# Shaping a minibinder against an Impact N-terminal domain

An arginine, long and positively charged, projects from a helix on the target, an Impact N-terminal domain-containing protein from the Terrabacteria group. Around it lies the site addressed by an 84-residue helical minibinder. All structures and binding effects described here were computed, and none was measured.

Target sequence: MKSIQTEITSEIIINKSRFITILTNINDIDKVKEKLEEIKKKYKDATHYCYAYIINNHEKCSDNGEPSGTAGMPILNVLKQNDLTNILCVVIRYFGGIKLGAGGLIRAYSTSASVALNKATITNIVNGYNITIEFSYNNLKQIDYLLKNIDIKTDYQTNITYNFNITETKFNQIENELTKLSKIKLKKQITLAS

Starting binder sequence: QKLDFDFSSVDFSKIKGHIDVWDAIDKVFEKAGIKEPSKEFYLENPGRLYVPDQILEAKKKGFSNEELAKILKNYIKSIYEKLQ

This is the structural model for those sequences.
């Protein structure tokens, strides 16, 4: 799995139409609508605001008034071809007066996404968790051994609380022993740069 | 089959981005009288949309103009055969 580190904006011109691409990291589907509204405020009066995203295992695309299958799916296919996730790609079109045929539109939206990706820094990512555990002081030495080489945020009260990020692979290796020694208070699915 | 696509007008030294590759393909198609592929063609053959990435990557790797022309020729031939 791969994602981008920073937001990319690019522009291409095809038959006098301007295609502006915004490629951004998003890991929460609930923030997509807000991001689209932000883009629409910045790029007013565009003819179309087409997009695709892959966030975790959820995919969506939109043609936004372009003919069916000519915009959203071409963008989505570029994202999938590059093994990308946690990404939203918006391609904004200002119509320039020269119509593109349906094949030309597919080519334009695919090319727009590819051009933006060529400007991006693509990084490998892995599945993991943000974990909060609570345990007694009696188990501290054993917990610290299990979590060797993991960065930990600690809170010392009546019981000890650890918060840390861990890869799915490593968590699966230690889960049984960890749950014998502690109580998992929070387990949030995340992605980690590898 | 008698089509022999004319690549003599393609100056690979001037190809710097995706649009330049598409412009080269369009010129070859125009000279051969071949119309742009349909939506259905691209949806059934999505790999055909990545030929600019293939050309640009090959240029980065130092492929000769002859090698780049072969990539374009194979792409254009595959489109022509599907349009038959």
């Amino acid at each position: 799995m791969k994602s981008i580190q920073t937001e990319i904006t690019s522009e291409i011109i095809i038959n006098k139409s301007r295609f502006i691409t915004i490629l951004t990291n998003i890991n929460d589907i609930d923030k997509v609508k807000e991001k689209l509204e932000e883009i629409k405020k910045k790029y007013k009066d565009a003819t179309h605001y087409c997009y695709a995203y892959i966030i975790n295992n959820h995919e969506k695309c939109s043609d936004n008034g372009e003919p069916s299958g000519t915009a959203g799916m071409p963008i989505l296919n570029v994202l999938k071809q590059n093994d990308l996730t946690n990404i939203l790609c918006v391609v904004i079109r200002y119509f320039g007066g020269i119509k593109l045929g349906a094949g030309g539109l597919i080519r334009a939206y695919s090319t727009s996404a590819s051009v933006a990706l060529n400007k991006a820094t693509i990084t490998n990512i892995v599945n993991g968790y943000n974990i909060t555990i609570e345990f007694s002081y009696n188990n501290l030495k054993q917990i610290d051994y299990l979590l060797k080489n993991i960065d930990i945020k600690t809170d010392y009260q009546t019981n000890i609380t650890y918060n840390f990020n861990i890869t799915e692979t490593k968590f699966n290796q230690i889960e049984n022993e960890l749950t014998k020694l502690s109580k998992i208070k929070l387990k949030k699915q995340i992605t980690l740069a590898s | 089959q008698k089509l022999d696509f004319d690549f003599s007008s393609v100056d690979f030294s001037k190809i710097k981005g995706h649009i330049d590759v598409w412009d080269a393909i369009d010129k070859v198609f125009e000279k051969a009288g071949i119309k742009e592929p349909s939506k259905e063609f691209y949806l059934e053959n999505p790999g055909r949309l990545y030929v600019p990435d293939q050309i640009l990557e090959a240029k980065k790797k130092g492929f000769s103009n002859e090698e780049l022309a072969k990539i374009l020729k194979n792409y254009i031939k595959s489109i022509y055969e599907k349009l038959q």

In the starting model, that arginine, target Arg107, formed a salt bridge with binder Asp26 and lay against binder Trp22 and Leu49. Binder helix 2 covered target Ala102, Gly103 and Ile106, while helix 3 reached target Asn77 and Gln81. Each step mutated the binder and was compared with the running best, initially the starting design.

## 1. Asp26→Glu/Asp53→Ser

Asp26, on helix 1, held the salt bridge to target Arg107, whereas Asp53, on helix 3, only grazed target Ser114. Predicted affinity fell sharply, and the variant could not be placed reliably on the target. Glutamate keeps the charge but adds a methylene, which may have upset the bridge's geometry, although Ser53 could also be responsible. The starting design remained the running best.

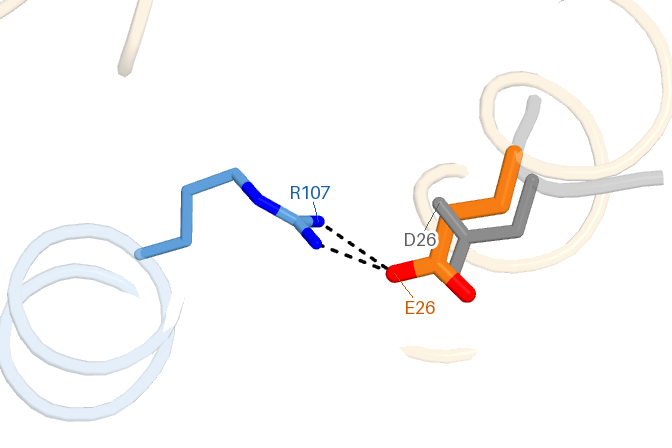
Asp26→Glu beside target Arg107, with the old side chain gray, the new one orange and target residues blue. Throughout, dashed lines are the polar contacts of just the one model drawn; the description keeps to bonds found in a majority of the models.

## 2. Lys39→Thr/Leu43→His

Both positions lie on helix 2. Lys39 hydrogen-bonded to the backbone of target Ser68 and rested on target Ala102 and Ile106, and Leu43 also touched Ile106. A large fall in predicted affinity ruled the pair out, leaving no trustworthy complex to inspect. Threonine is a poor helix former and histidine a polar partner for isoleucine, so either could have contributed.

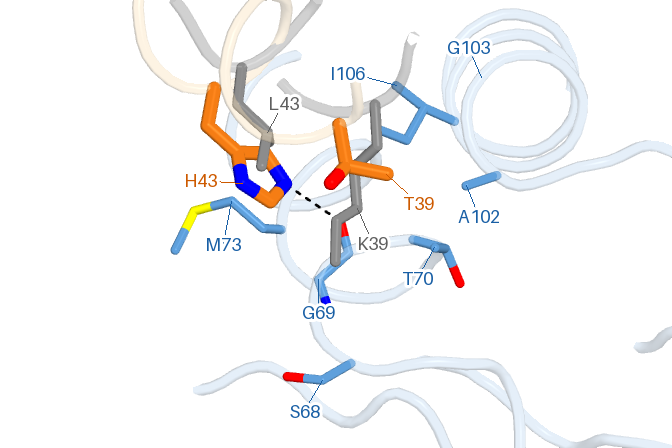
Lys39→Thr/Leu43→His near target Ser68, Ala102 and Ile106.

## 3. Tyr50→Phe/Val51→Ile

On helix 3, Tyr50 hydrogen-bonded to the backbone of target Asn77 and leaned on target Gln81. Val51 had no lasting target contact. Predicted affinity rose, and this variant became the running best.

Phe50 lost the hydrogen bond but touched target Val78 as well as Gln81, while Ile51 stayed clear of the target. Elsewhere, binder Tyr42 gained contact with target Arg107, and binder Trp22 stopped packing against target Thr111 but kept its hydrogen bond there. A ring without a hydroxyl may suit the nonpolar valine, though the two mutations were not separated.

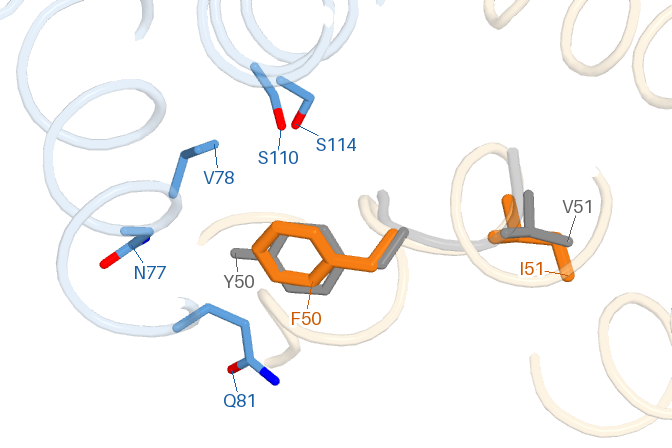
Tyr50→Phe/Val51→Ile with target Asn77, Val78 and Gln81.

## 4. Trp22→Asp/Lys39→Trp/Pro46→Ser

Trp22, on helix 1, lay against target Arg107 and hydrogen-bonded to target Thr111. Lys39 touched target Ser68, Thr70, Ala102 and Ile106, and Pro46, on helix 3, brushed target Asn77. Predicted affinity dropped steeply, with no dependable binding mode, and the mutations were discarded. Removing a broad ring at 22 and inserting one at 39 could have left a gap in one place and crowding in another.

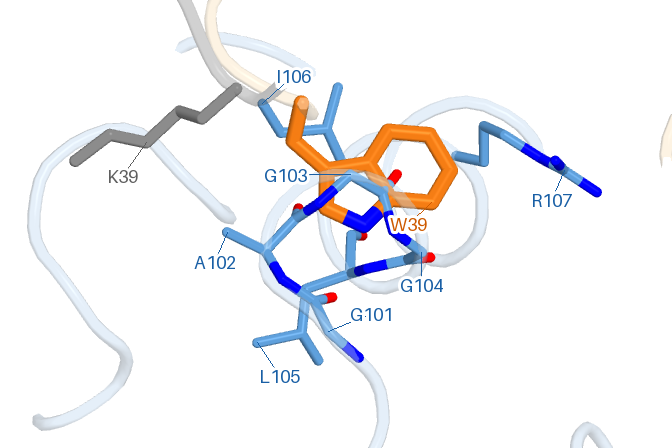
Lys39→Trp laid onto the earlier design's pose, near target Ala102, Gly103 and Ile106.

## 5. Asp26→Ser/Glu36→Tyr

Asp26 and the loop residue Glu36 both formed salt bridges with target Arg107 in the running best. Glu36 also hydrogen-bonded to the backbone of target Gly104. The variant fell far behind in predicted affinity and was dropped. Its placement was uncertain, but losing both acidic partners of the arginine is a plausible cause.

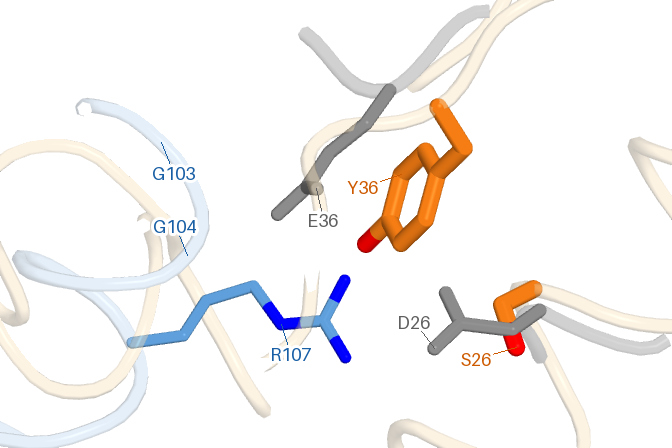
Asp26→Ser/Glu36→Tyr laid onto the earlier design's pose, beside target Gly104 and Arg107.

## 6. Asp26→Pro/Tyr42→His

Asp26 paired with target Arg107, and Tyr42, on helix 2, spread across target Gly103, Ile106 and Arg107. Predicted affinity fell heavily, no convincing complex emerged, and the running best stood. Proline removes the charge and tends to disrupt a helix, while histidine covers less surface than tyrosine. Either might explain the loss.

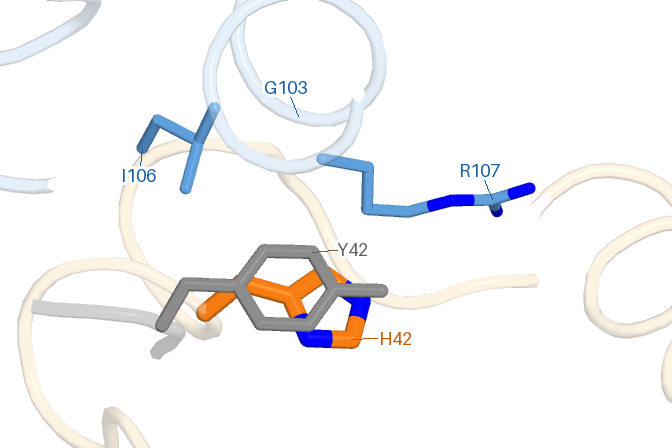
Tyr42→His laid onto the earlier design's pose, against target Gly103, Ile106 and Arg107.

## 7. Glu36→Ser/Leu43→Val/Phe50→Tyr

Glu36 engaged target Gly104 and Arg107, Leu43 touched target Ile106, and Phe50 met target Val78 and Gln81. Predicted affinity held about level, so the variant was not adopted.

Ser36 and Val43 only skimmed Arg107 and Ile106, respectively. Tyr50 recovered the hydrogen bond to the target Asn77 backbone and gave up Val78. Unless opposing effects cancelled, the Glu36 salt bridge was dispensable and either ring could serve at 50, which cautions against crediting step 3 to phenylalanine alone.

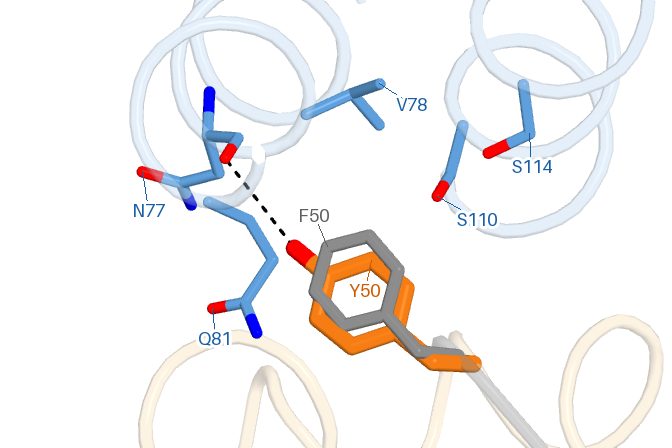
Phe50→Tyr near target Asn77, Val78 and Gln81.

## 8. Lys39→Ala/Gly47→His/Lys70→Glu

Lys39 reached target Ser68, Thr70, Ala102 and Ile106. Neither Gly47, on helix 3, nor the binder's Lys70, on helix 4, touched the target consistently. A rise in predicted affinity made this the new running best.

Ala39 kept only the Ala102 contact, His47 grazed target Gln81, and Glu70 stayed off the interface. Binder His18 picked up target Asn118, while binder Glu36 lost its Gly104 hydrogen bond and Arg107 salt bridge. These contacts do not readily explain the gain. Alanine may fit economically against Ala102, or replacing glycine may have steadied helix 3.

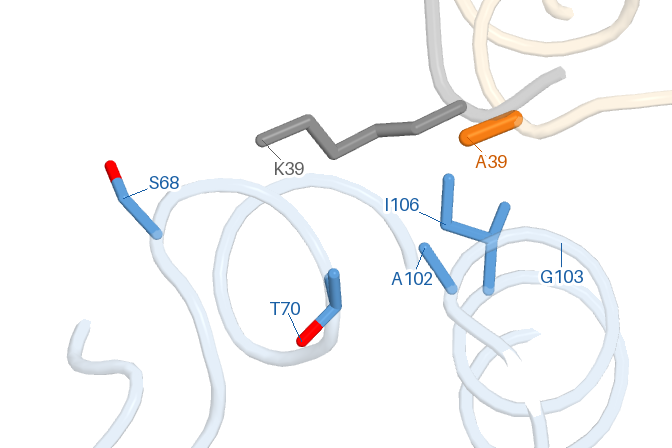
Lys39→Ala near target Ser68, Thr70, Ala102 and Ile106.

## 9. Ala39→Gln/Tyr42→Arg

Ala39 sat against target Ala102, and Tyr42 covered target Gly103, Ile106 and Arg107. Predicted affinity plunged, and the variant, whose position on the target was unresolved, was set aside. An arginine at 42 would replace an aromatic face with positive charge next to Arg107, so repulsion is a reasonable guess. The effect of Gln39 remained unknown.

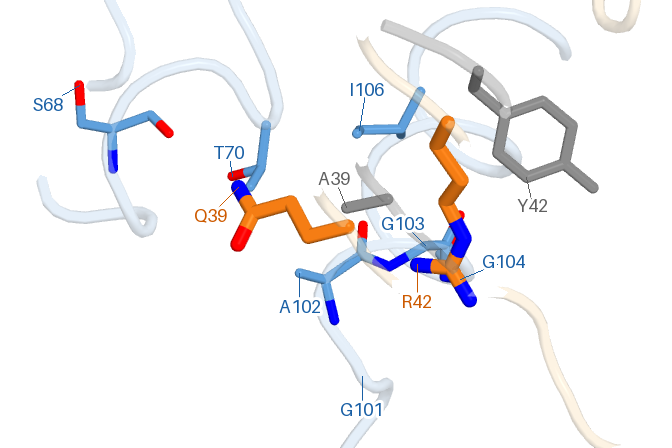
Ala39→Gln/Tyr42→Arg laid onto the earlier design's pose, near target Ala102, Gly103 and Ile106.

## 10. Ala39→Gly/Leu49→Phe

Ala39 touched target Ala102, while Leu49, on helix 3, nestled against target Ile106, Arg107 and Ser110. This pair also brought a steep fall in predicted affinity, gave no reliable complex and was not kept. Phenylalanine may be too bulky for the space leucine filled, and glycine may have loosened helix 2.

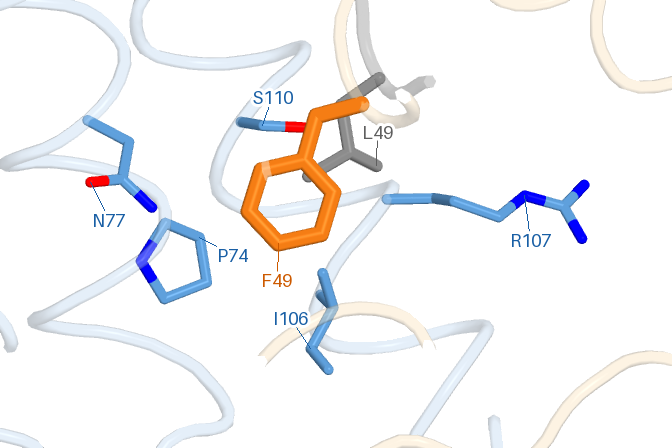
Leu49→Phe among target Ile106, Arg107 and Ser110.

## 11. Tyr42→Trp/Pro46→Met

Tyr42 lay over target Gly103, Ile106 and Arg107, and Pro46 by now rested on target Asn77. Predicted affinity rose, and both mutations entered the running best.

Trp42 kept the same partners. Met46 packed against target Met73 and Asn77, and its backbone hydrogen-bonded to Asn77, perhaps because methionine has the amide hydrogen that proline lacks. Binder Glu36 regained its Arg107 salt bridge and binder Phe50 reached Asn77, while binder His18 lost target Asn118. Glycine leaves the target helix exposed at 103, so a broader ring plausibly covers it better. Either mutation, or both, could have helped.

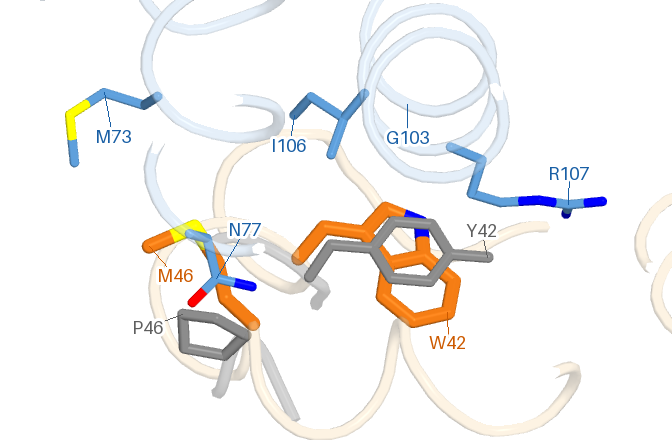
Tyr42→Trp/Pro46→Met against target Met73, Asn77, Gly103, Ile106 and Arg107.

## 12. Trp42→Tyr/Gln54→Lys

Trp42 covered target Gly103, Ile106 and Arg107, whereas Gln54, on helix 3, had no persistent target partner. Predicted affinity fell, and the running best was retained.

Tyr42 touched the same residues, Lys54 remained off the target, and binder Ile19 gained target Ile12. The identity of the partners therefore does not explain the fall, but the smaller ring may have buried them less fully.

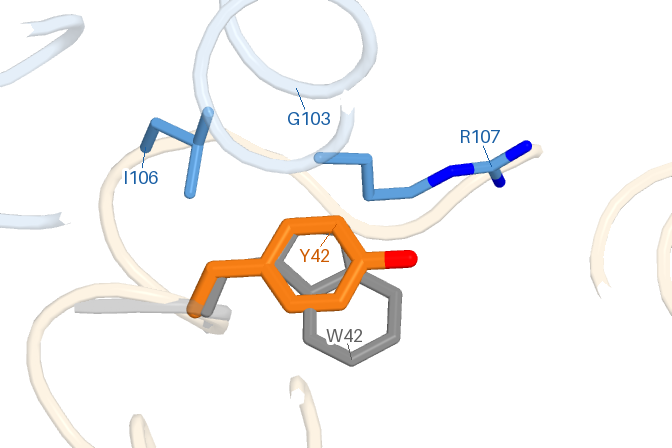
Trp42→Tyr over target Gly103, Ile106 and Arg107.

## 13. Ala32→Leu/Glu40→Lys/Gln54→Lys

These residues, on helices 1, 2 and 3, all lacked steady target contacts. Predicted affinity was essentially unchanged, and none of the mutations was carried forward. The replacements also stayed off the interface. Since Lys54 was tolerated here, the tyrosine became the likelier cause of the fall in step 12.

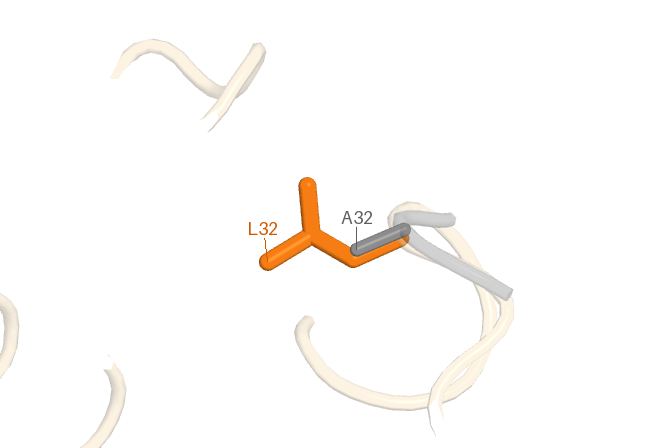
Ala32→Leu, with no target residue near enough to be drawn.

## 14. Ile19→Val/Ile25→Val/Trp42→Tyr

On helix 1, Ile19 touched Ile14 in a target strand, and Ile25 made no regular target contact. Trp42 lay on target Gly103, Ile106 and Arg107. The variant lost out as predicted affinity fell.

Val19 switched to target Ile12, Val25 stayed clear, and Tyr42 kept the tryptophan's partners. A second fall involving Tyr42 strengthened the case for the larger ring, although the valines might have contributed.

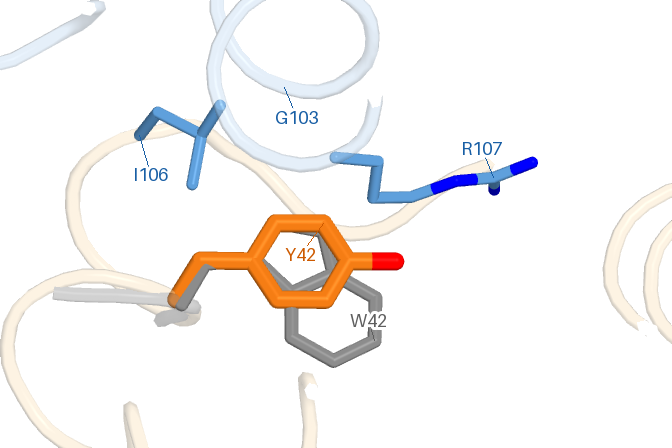
Trp42→Tyr beside target Gly103, Ile106 and Arg107.

## 15. Trp22→Ile/Leu43→Tyr

Trp22 lay along target Arg107 and hydrogen-bonded to target Thr111, while Leu43 touched target Ile106. Predicted affinity declined, leaving the running best in place.

Ile22 packed against Thr111 but lost the hydrogen bond and the arginine. Tyr43 kept Ile106, reached target Gly69 and Met73, and hydrogen-bonded to the Gly69 backbone. Binder Trp42 gained a hydrogen bond to the target Gly103 backbone, binder Ile19 added target Ile12, and binder His18 traded target Thr111 for Asn118. The new contacts may not have repaid the loss of Trp22, whose ring can both cover an arginine and donate a hydrogen bond.

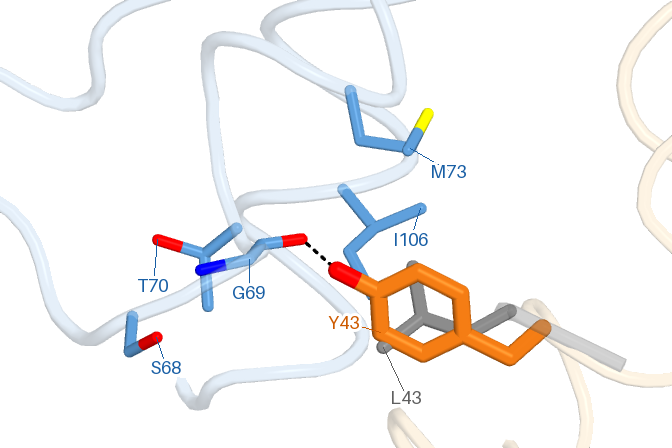
Leu43→Tyr near target Gly69, Met73 and Ile106.

## 16. Trp42→Met/Met46→Asn

Trp42 spanned target Gly103, Ile106 and Arg107, and Met46 engaged target Met73 and Asn77. Predicted affinity fell a long way, no credible pose was found, and the pair was rejected. Methionine lacks a flat aromatic face, and asparagine is short and polar, so nonpolar packing probably suffered at one or both positions.

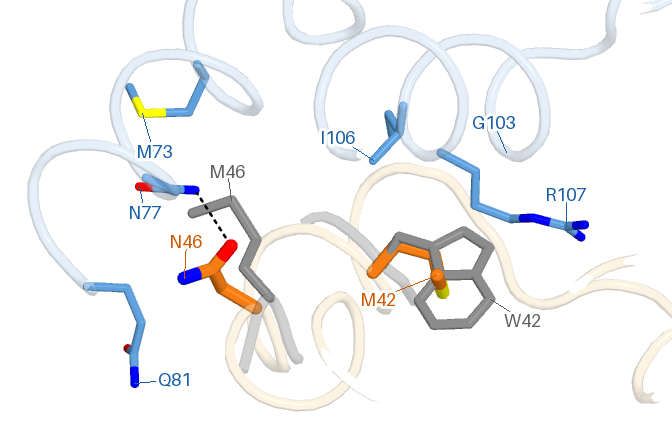
Trp42→Met/Met46→Asn near target Met73, Asn77, Gly103, Ile106 and Arg107.

## 17. Ile19→Val/Ile79→Val

Ile19 touched target Ile14, and the binder's Ile79, on helix 4, had no stable target contact. Predicted affinity hardly moved, so the running best stayed.

Val19 touched both target Ile12 and Ile14, Val79 remained off the interface, and binder Glu36 lost its Arg107 salt bridge. Either branched nonpolar residue apparently suited position 19, which further pointed to Tyr42 in step 14.

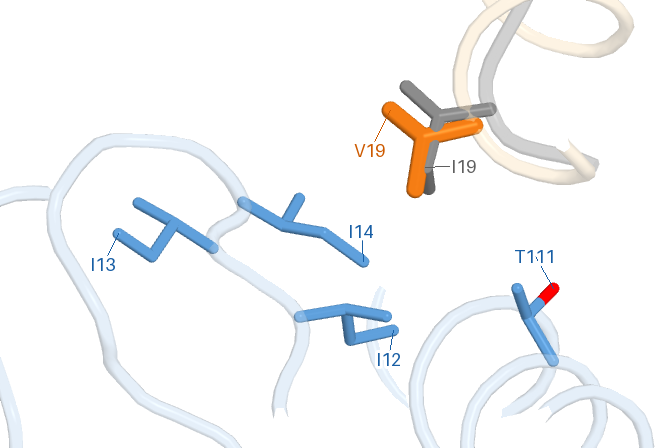
Ile19→Val near target Ile12 and Ile14.

## What the target wants from a binder

The overall best design came from step 11 and carried Lys39→Ala/Tyr42→Trp/Pro46→Met/Gly47→His/Tyr50→Phe/Val51→Ile/Lys70→Glu. Its predicted affinity was far above that of the start, and its interface was modelled with confidence.

Final binder sequence: QKLDFDFSSVDFSKIKGHIDVWDAIDKVFEKAGIKEPSAEFWLENMHRLFIPDQILEAKKKGFSNEELAEILKNYIKSIYEKLQ

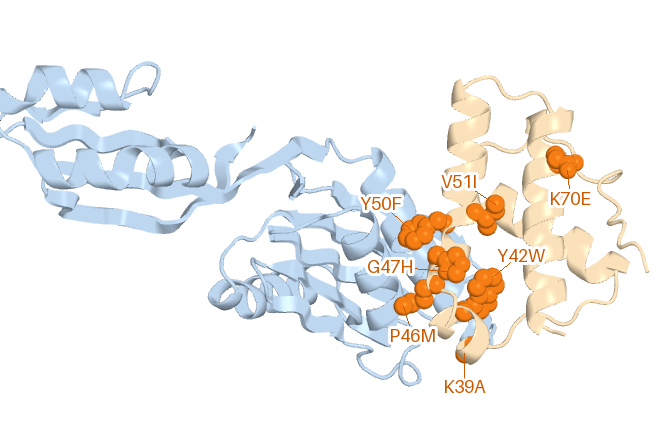
The final complex, with the target pale blue, the binder pale orange and side chains that differ from the start shown as orange spheres.

The predictions favor surrounding target Arg107 with aromatic surface and negative charge. That means tryptophan at binder position 42, also covering target Gly103 and Ile106, tryptophan at 22, hydrogen-bonding to target Thr111, and aspartate at 26. Every variant that replaced Asp26 fared far worse, whereas the salt bridge from binder Glu36 appeared optional.

Around this center, they favor mostly nonpolar binder side chains: alanine at 39 against target Ala102, leucine at 43 and 49 against Ile106, methionine at 46 against Met73 and Asn77, and an aromatic ring at 50 near Gln81. At the edge, binder His18 lay on target Thr111, Ser114 and Val115, and either isoleucine or valine served at 19.

They argue against smaller or positively charged residues at 42, losing the ring at 22, extra bulk at 49, and adding hydrogen bonds at the expense of central packing. Because mutations always came in groups, these preferences remain inferences, best supported for tryptophan at 42.